Changes to a minibinder against a Brevibacillus epimerase/dehydratase

The target is an NAD-dependent epimerase/dehydratase family protein from Brevibacillus, or possibly one domain of it.

Target sequence: MGQQSLPGTILRLPMVYGPHDYQHRVYPYLQQMRDGRPFILLDEGFASWRWARSYVEDIAHAIYLVATDDRAKNQIYHVAKEQCLSMREWIERIGSVYGWDGKVMTAPSAELPTEWVPQIESKQHIQLDSAKIRRELGYTEQATAEESMRRTIVWELEHPP

Starting binder: MSDSEKEIKELLDMISKYLTKVLNDKFGKPRKKYILIIETEDGVFPFELYYDKDDKKYKLKPI

The predicted pose of the binder on its target:
Amino acid sequence: MGQQSLPGTILRLPMVYGPHDYQHRVYPYLQQMRDGRPFILLDEGFASWRWARSYVEDIAHAIYLVATDDRAKNQIYHVAKEQCLSMREWIERIGSVYGWDGKVMTAPSAELPTEWVPQIESKQHIQLDSAKIRRELGYTEQATAEESMRRTIVWELEHPP
Amino acid sequence: MSDSEKEIKELLDMISKYLTKVLNDKFGKPRKKYILIIETEDGVFPFELYYDKDDKKYKLKPI
């Protein structure tokens, strides 16, 4: 009786990317690529740091699934792509989809200006296991990684900060 | 407004661009209200998912 009147579902979300990201998380790398830089230099720890991500339309799809399936009542679901990319791999994907010919390179933190070393604990990766929502609700991404990145790049180039 | 409040608001704005498309494509009809709790690295944020008849859009409203 009381539980049915207030069913709740918790969605734990990763970093969400896509069009309308007014924080412009993709643009700084894209700008360097558009400028024709031969390389993008990263702090070594940051380059290896992994951060779970999902495309925004796939998040909306996950919301659809939990809102329409009674099995989701009083459940907790994590949403993320199955492959948790490092920052290097993420930037390489941006470059690949954009058509950038350069390379991502790394250097130890001690060899970089202090402001280039992110204030993250680079050995504490941010990962989410989406197996439960996939198994229980049939969650699958609705766009490929390549297509979702292409749409994001197009938006960023049309709406620069 | 705190940094966390700005970040969750920006996330909601981003997601909301797709809610109506995704929900209408799957249902074709307005839906009942639903309680959704979104957890991010910045915290836990309860929302009501509802259909706004005036705007003809699905929206997330903070609780």

All structures and binding effects described here are computed predictions rather than measurements.

Round 1 makes L19F/L36H in the starting binder, and predicted binding is reduced. On the binder's first strand, Leu36 rests against target Leu11 and Ile63, whereas His36 only grazes target Thr9. On the helix, Phe19 keeps the leucine's partners and adds target Tyr64, so the lost nonpolar packing at 36 is the likelier cause. The starting binder remains the template, the best design so far, on which each round builds.

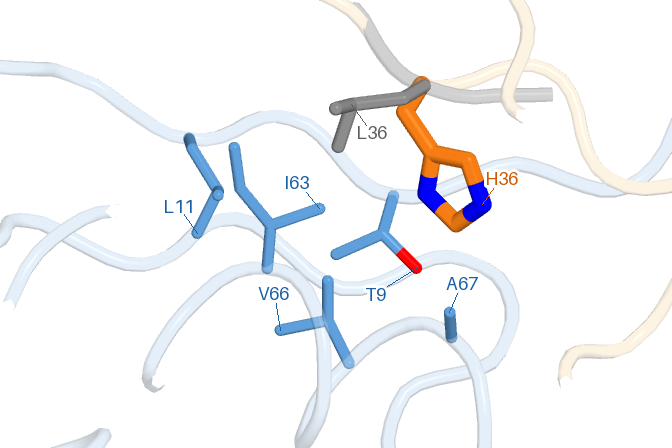
L36H near target Thr9, Leu11 and Ile63, with the old side chain gray, the new one orange and target residues blue. The close-ups each come from a single predicted structure, whose polar contacts are dashed; the text follows the consensus of the predictions, so the two can differ.

Round 2, E10D/Y18M, leaves predicted binding essentially unchanged, and the template stands. Both positions are on the helix. Asp10 preserves the hydrogen bond to target Gln23, while Met18 covers target Val56 and Glu57 as the tyrosine does and also reaches Pro19. A long, flexible side chain can apparently stand in for the ring.

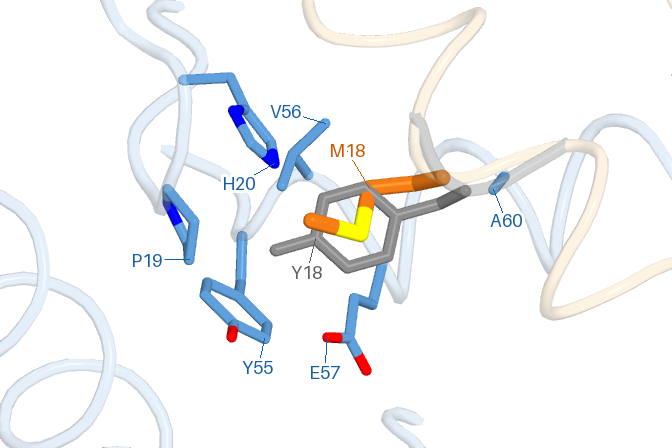
Y18M beside target Pro19, Val56 and Glu57.

Round 3 tries M14Q, with little effect on predicted affinity, and it is not adopted. The helix's Met14 lies along the target from Val16 to Asp21. Gln14 gives up some of that packing but hydrogen-bonds to the backbone of target Gly18 and Pro19, plausibly an even trade.

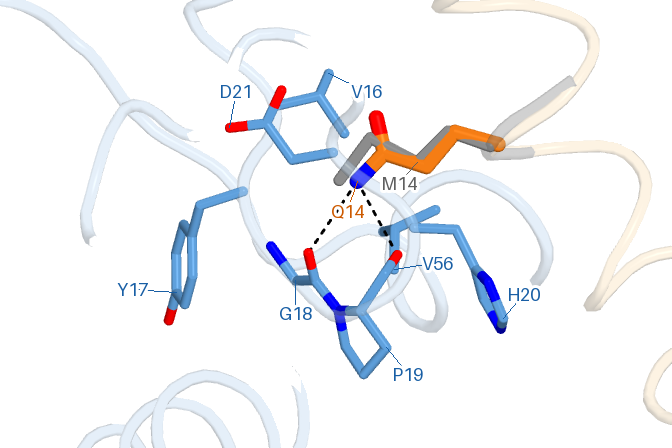
M14Q with target Val16 through Asp21 and Val56.

Round 4 combines E10Q/Y18E/Y34G for a predicted loss. The binder's loop residue Tyr34 packs against target Thr9, Val66 and Ala67, contacts that glycine cannot supply. Glu18 also brings a negative charge close to target Glu57, and Gln10 loses the hydrogen bond to target Gln23. Any of these could contribute, and none is kept.

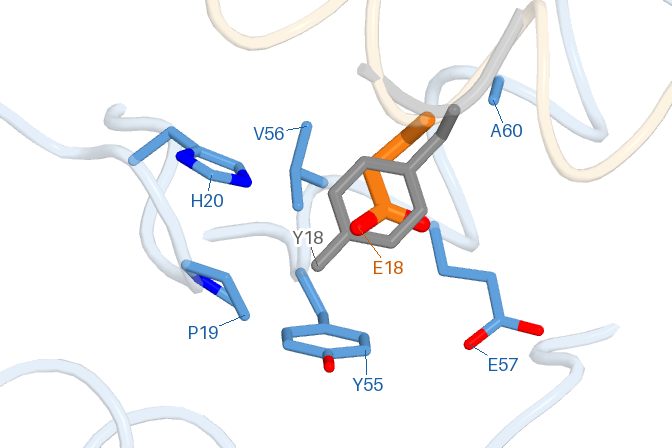
Y18E near target Val56 and Glu57.

With E7I/Y18V in round 5, predicted affinity decreases and the pair is dropped. Helix position 7 only brushes target Gln23 either way, and Val18 still meets target Val56 and Glu57. The short, branched valine may cover them less well or suit the helix poorly; binder Glu10 also loses its hydrogen bond to target Gln23.

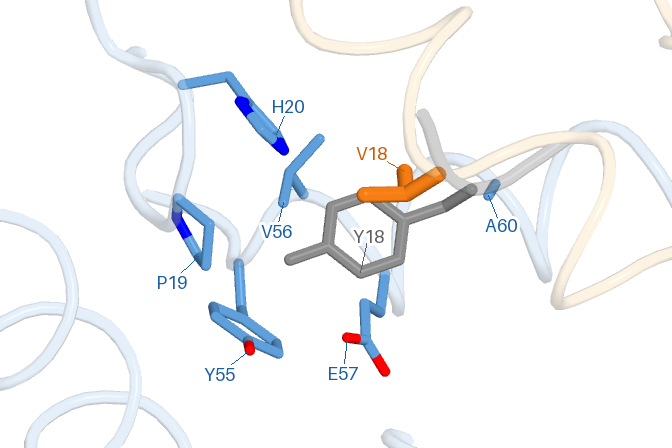
Y18V with target Pro19, Val56 and Glu57.

Round 6 introduces K17F, and predicted binding is about the same, so the template keeps Lys17. Either side chain leans from the helix onto target His20. The aromatic ring finds no further partner, which may be why it adds nothing.

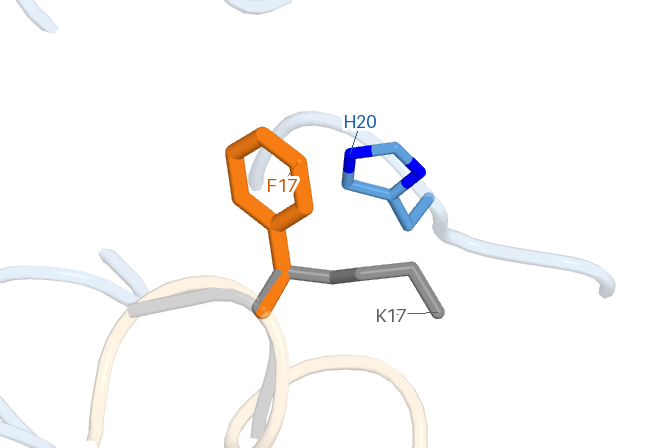
K17F next to target His20.

Round 7, I15V/Y34W/I38V, reduces predicted binding and is set aside. Trp34 reaches target Pro7 but lacks the tyrosine's hydrogen bonds. On the helix, Val15 meets target Ala60 and Ile63 instead of Ile59, while the strand's Val38 stays on target Leu13. The binder shifts, and its Leu11 and Met14 leave target Val16. The altered side-chain sizes may fit less well together, but no single cause stands out.

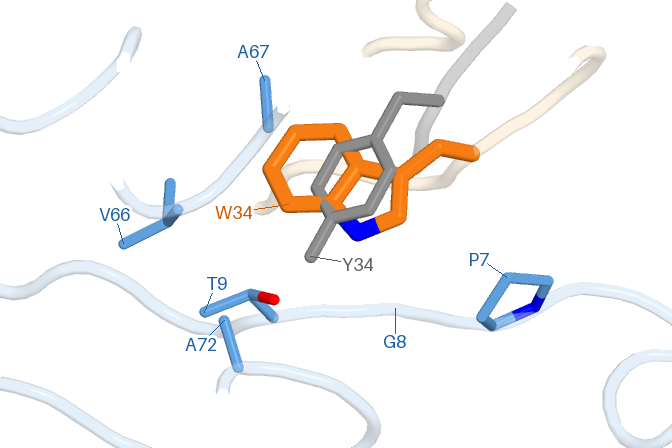
Y34W among target Pro7, Thr9, Val66 and Ala67.

Round 8 makes Y34F, and predicted binding is improved, giving a new template. Without the hydroxyl, the hydrogen bonds to target Thr9 and the Val66 backbone disappear, yet the ring stays against Val66 and Ala67. The binder resettles, leaving target Val16 and bringing its own Ile15 and Tyr18 onto target Ala60. Perhaps a ring with no polar group to satisfy lets it sit more comfortably.

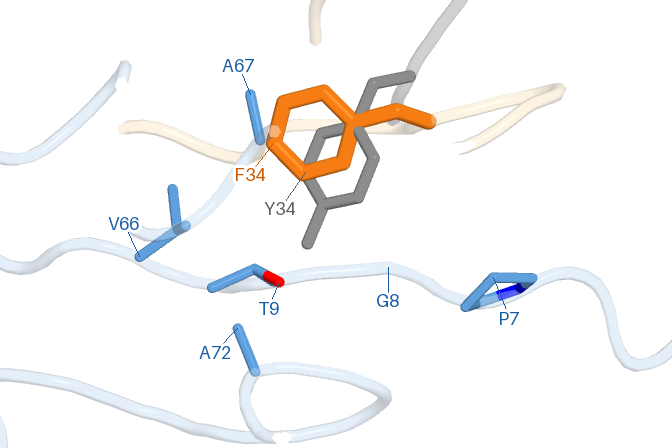
Y34F with target Thr9, Val66 and Ala67.

In round 9, Y18F/R31K brings a predicted loss and is discarded. In the template, the binder's loop residue Arg31 hydrogen-bonds to target Thr9 and the backbone of Val66 and Ala67; Lys31 holds no lasting contact. Phe18 loses the tyrosine's hydrogen bond to target His61 and moves toward Val56 and Glu57 as the binder shifts. Both changes look conservative, yet either could be responsible.

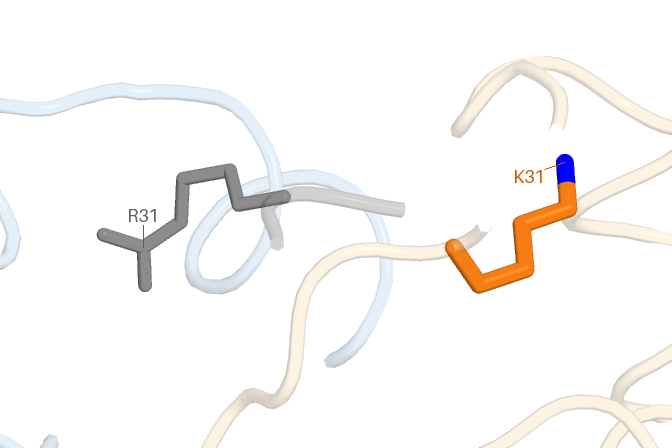
R31K, with the old binder overlaid on the new pose.

Round 10 applies M14Q/V22I/L60F, and predicted affinity increases. All three enter the template. On the helix, Val22 touches only target Tyr64, while the larger Ile22 spans Ala60, His61 and Tyr64. Gln14 keeps target His20 but loses Val56, and position 60, on the third strand, still only skims target Ile63. Fuller packing at 22 is a reasonable explanation, though that change is never tested alone.

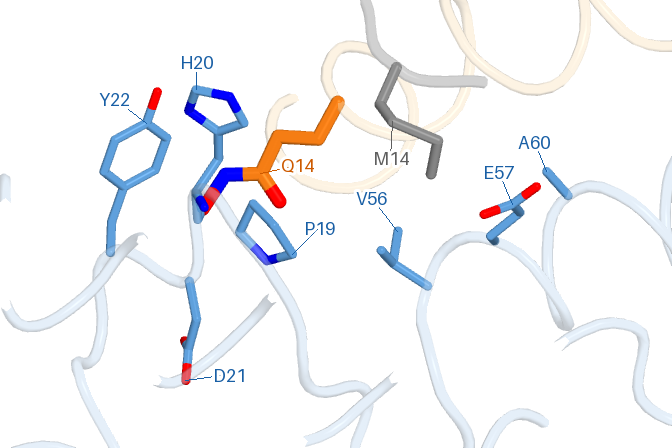
M14Q near target His20, Asp21 and Val56.

Round 11 tests K26V/I38M, and predicted binding is reduced, leaving the template as it is. Helix position 26 still contacts target Tyr64, and strand position 38 still contacts target Leu13. The contacts do not explain this result.

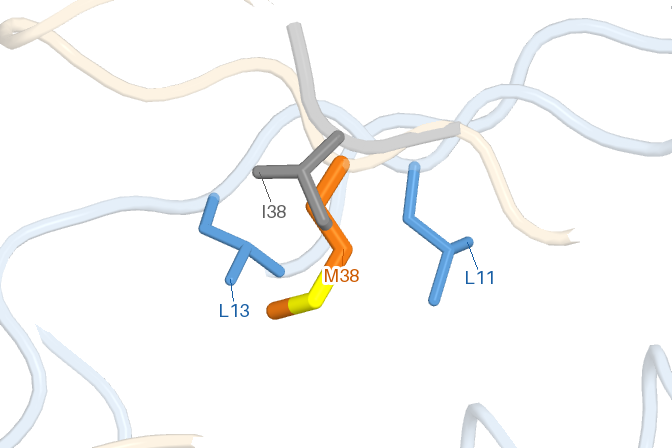
I38M beside target Leu11 and Leu13.

Round 12, L11Y/L23I/L36Q, produces a large predicted loss and is rejected. Gln36 hydrogen-bonds to the backbone of target Ile63 but gives up the leucine's packing against target Leu11 and Ile63. On the helix, Tyr11 keeps target Val16 and adds a hydrogen bond to Arg25, while Ile23 stays on target Tyr64. As in round 1, suspicion falls on a polar residue at 36 facing a hydrophobic patch.

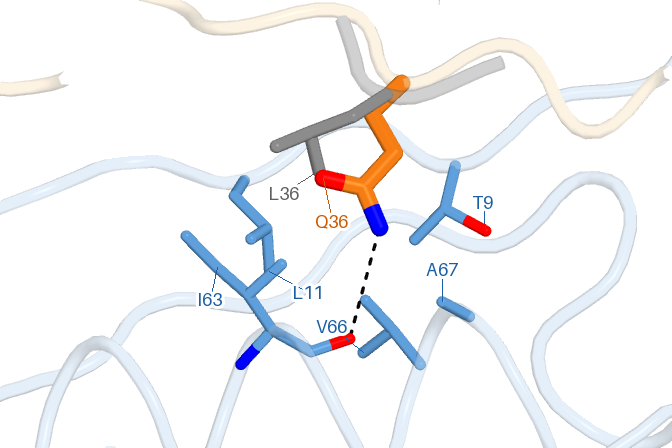
L36Q with target Thr9, Leu11 and Ile63.

Round 13 makes G28A/K29R, a predicted gain that is carried forward. In the loop after the binder's helix, Ala28 just reaches target Tyr64 and Thr68, where glycine has no regular partner. Arg29, like the lysine, grazes target Thr68. Such faint contacts explain little, although replacing glycine might steady the loop.

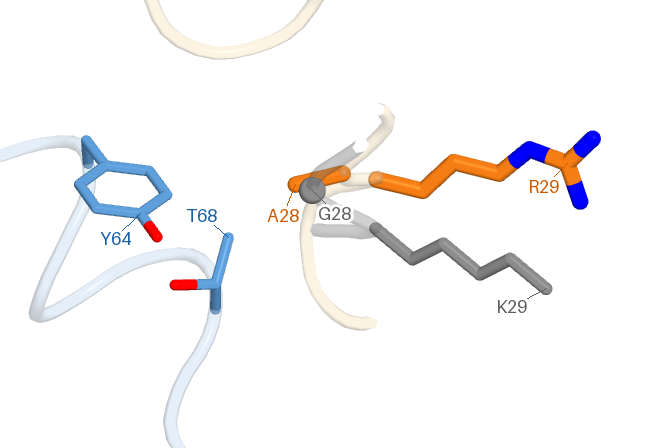
G28A/K29R near target Tyr64 and Thr68.

After R31M in round 14, predicted binding is effectively unchanged, and the template retains Arg31. Methionine replaces the arginine's hydrogen bonds to target Thr9, Val66 and Ala67 with simple packing against Ala67. Those bonds seem dispensable, perhaps because forming them means giving up similar bonds to water.

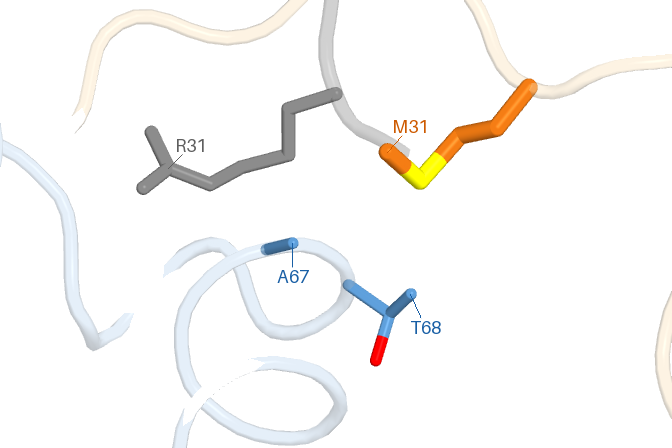
R31M by target Ala67 and Thr68, with the old binder overlaid on the new pose.

Round 15 tries F34L/I37V/L49A, and predicted affinity decreases sharply, so none is retained. Leu34 holds target Ala67 but lacks the ring's contacts with Thr9 and Val66. Val37 preserves the pairing with the target's strand. Ala49, on the binder's second strand, loses a faint touch on target Ala67. Shrinking both 34 and 49 may leave this region underpacked.

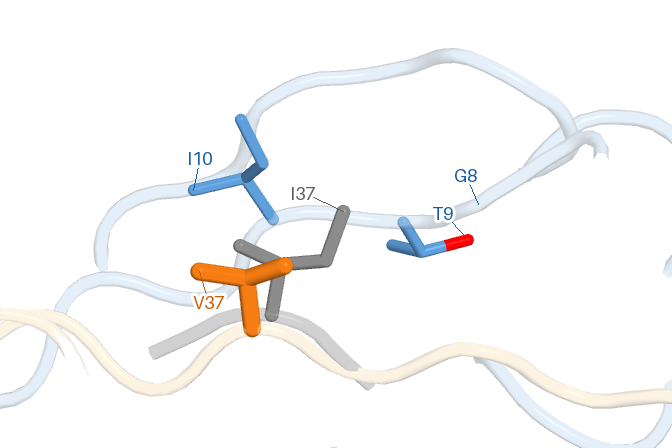
I37V alongside target Gly8, Thr9 and Ile10.

With K17I/R31M/I37T in round 16, predicted binding is improved, and the template takes all three. Thr37 keeps the strand pairing and the contact with target Ile10 while adding a hydrogen bond to the backbone of target Pro7. Ile17 packs against target His20 in place of the lysine's hydrogen bond, and Met31 lies against target Ala67, Asp69, Asp70 and Lys73. Since R31M alone makes no predicted difference, the benefit probably involves Thr37, Ile17 or the combination.

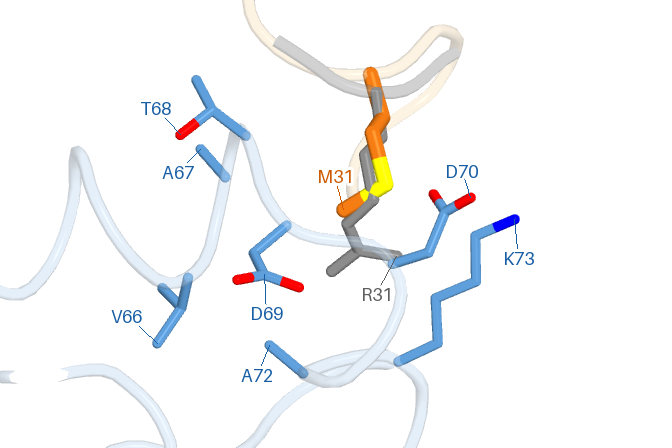
R31M among target Ala67, Asp69, Asp70 and Lys73.

Round 17, L19A/T37D/E39G, leaves predicted affinity about level and is not taken up. The binder's Glu39 pairs with the backbone of target Leu11 and Leu13 and forms a salt bridge with Arg12. Gly39 does neither, but Asp37 takes over both roles, which may compensate. Ala19 loses most of the leucine's packing against target Ile63 and Tyr64, with no net cost evident in this combination.

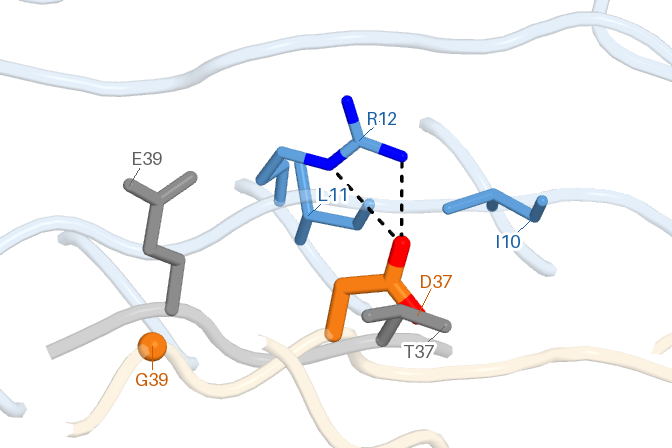
T37D/E39G with target Ile10, Leu11 and Arg12, the old binder overlaid on the new pose.

Round 18 introduces L11D/P30L/I38F, and the result is a predicted loss, so the template holds. Asp11 gains a salt bridge to target Arg25 and a hydrogen bond to Gln23, but sets a charge against nonpolar Val16. Phe38 touches target Leu11 as well as Leu13, and the loop's Leu30 loses the proline's light contact with the target. Burying a charge, crowding the strand or loosening the loop could each outweigh the new contacts.

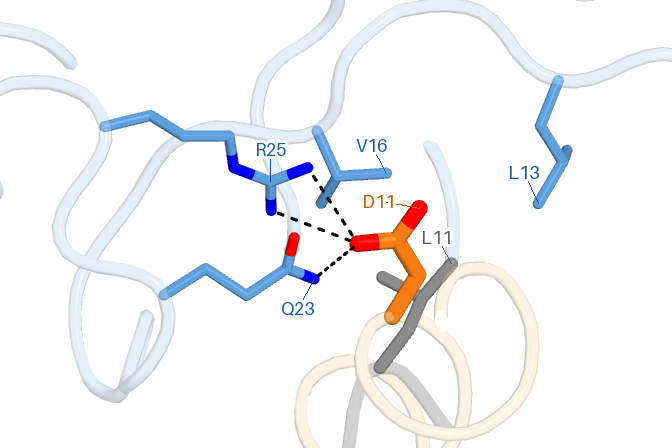
L11D near target Val16, Gln23 and Arg25.

Round 19 makes A28I, with predicted binding much the same, and Ala28 stays. The larger loop side chain settles against target Thr68, but binder Leu23 comes off target Tyr64, so the effects may cancel.

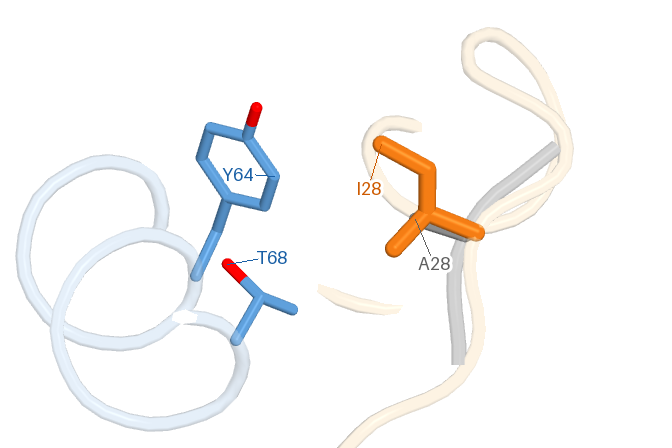
A28I beside target Tyr64 and Thr68.

The best design is the template from round 16. It carries M14Q/K17I/V22I/G28A/K29R/R31M/Y34F/I37T/L60F, its interface is confidently modelled, and its predicted binding is greatly improved over the start.

Final binder: MSDSEKEIKELLDQISIYLTKILNDKFARPMKKFILTIETEDGVFPFELYYDKDDKKYKFKPI

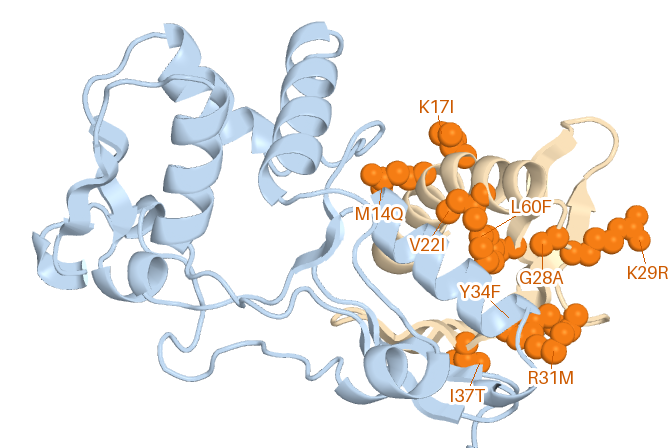
The final complex, with the target pale blue, the binder pale orange and side chains that differ from the start as orange spheres.

The predictions favor a binder that pairs a strand with target Thr9 through Leu13 and lays a helix across target Val56 through Tyr64. On that strand, they favor nonpolar Leu36 against target Leu11 and Ile63, Ile38 against target Leu13, and Thr37 within hydrogen-bonding reach of the target backbone. An acid at either 39 or 37 can meet target Arg12. On the binder's helix, the preferred set includes hydrophobic Leu11, Ile15, Ile22 and Leu23, with tyrosine or methionine at 18, while positions 14 and 17 accept both polar and nonpolar side chains. In the loop, phenylalanine at 34 is the only predicted gain traced to a single change; Ala28 and Arg29 help as a pair, and 31 takes arginine or methionine.

The predictions argue against polar residues at binder position 36, smaller or bulkier replacements for Phe34, an acid facing target Val16 or Glu57, and replacing Ile38. Each of these warnings rests on changes made in combination, so none is certain. Added hydrogen bonds and salt bridges do not reliably raise predicted affinity here, and are a doubtful reason to give up nonpolar packing.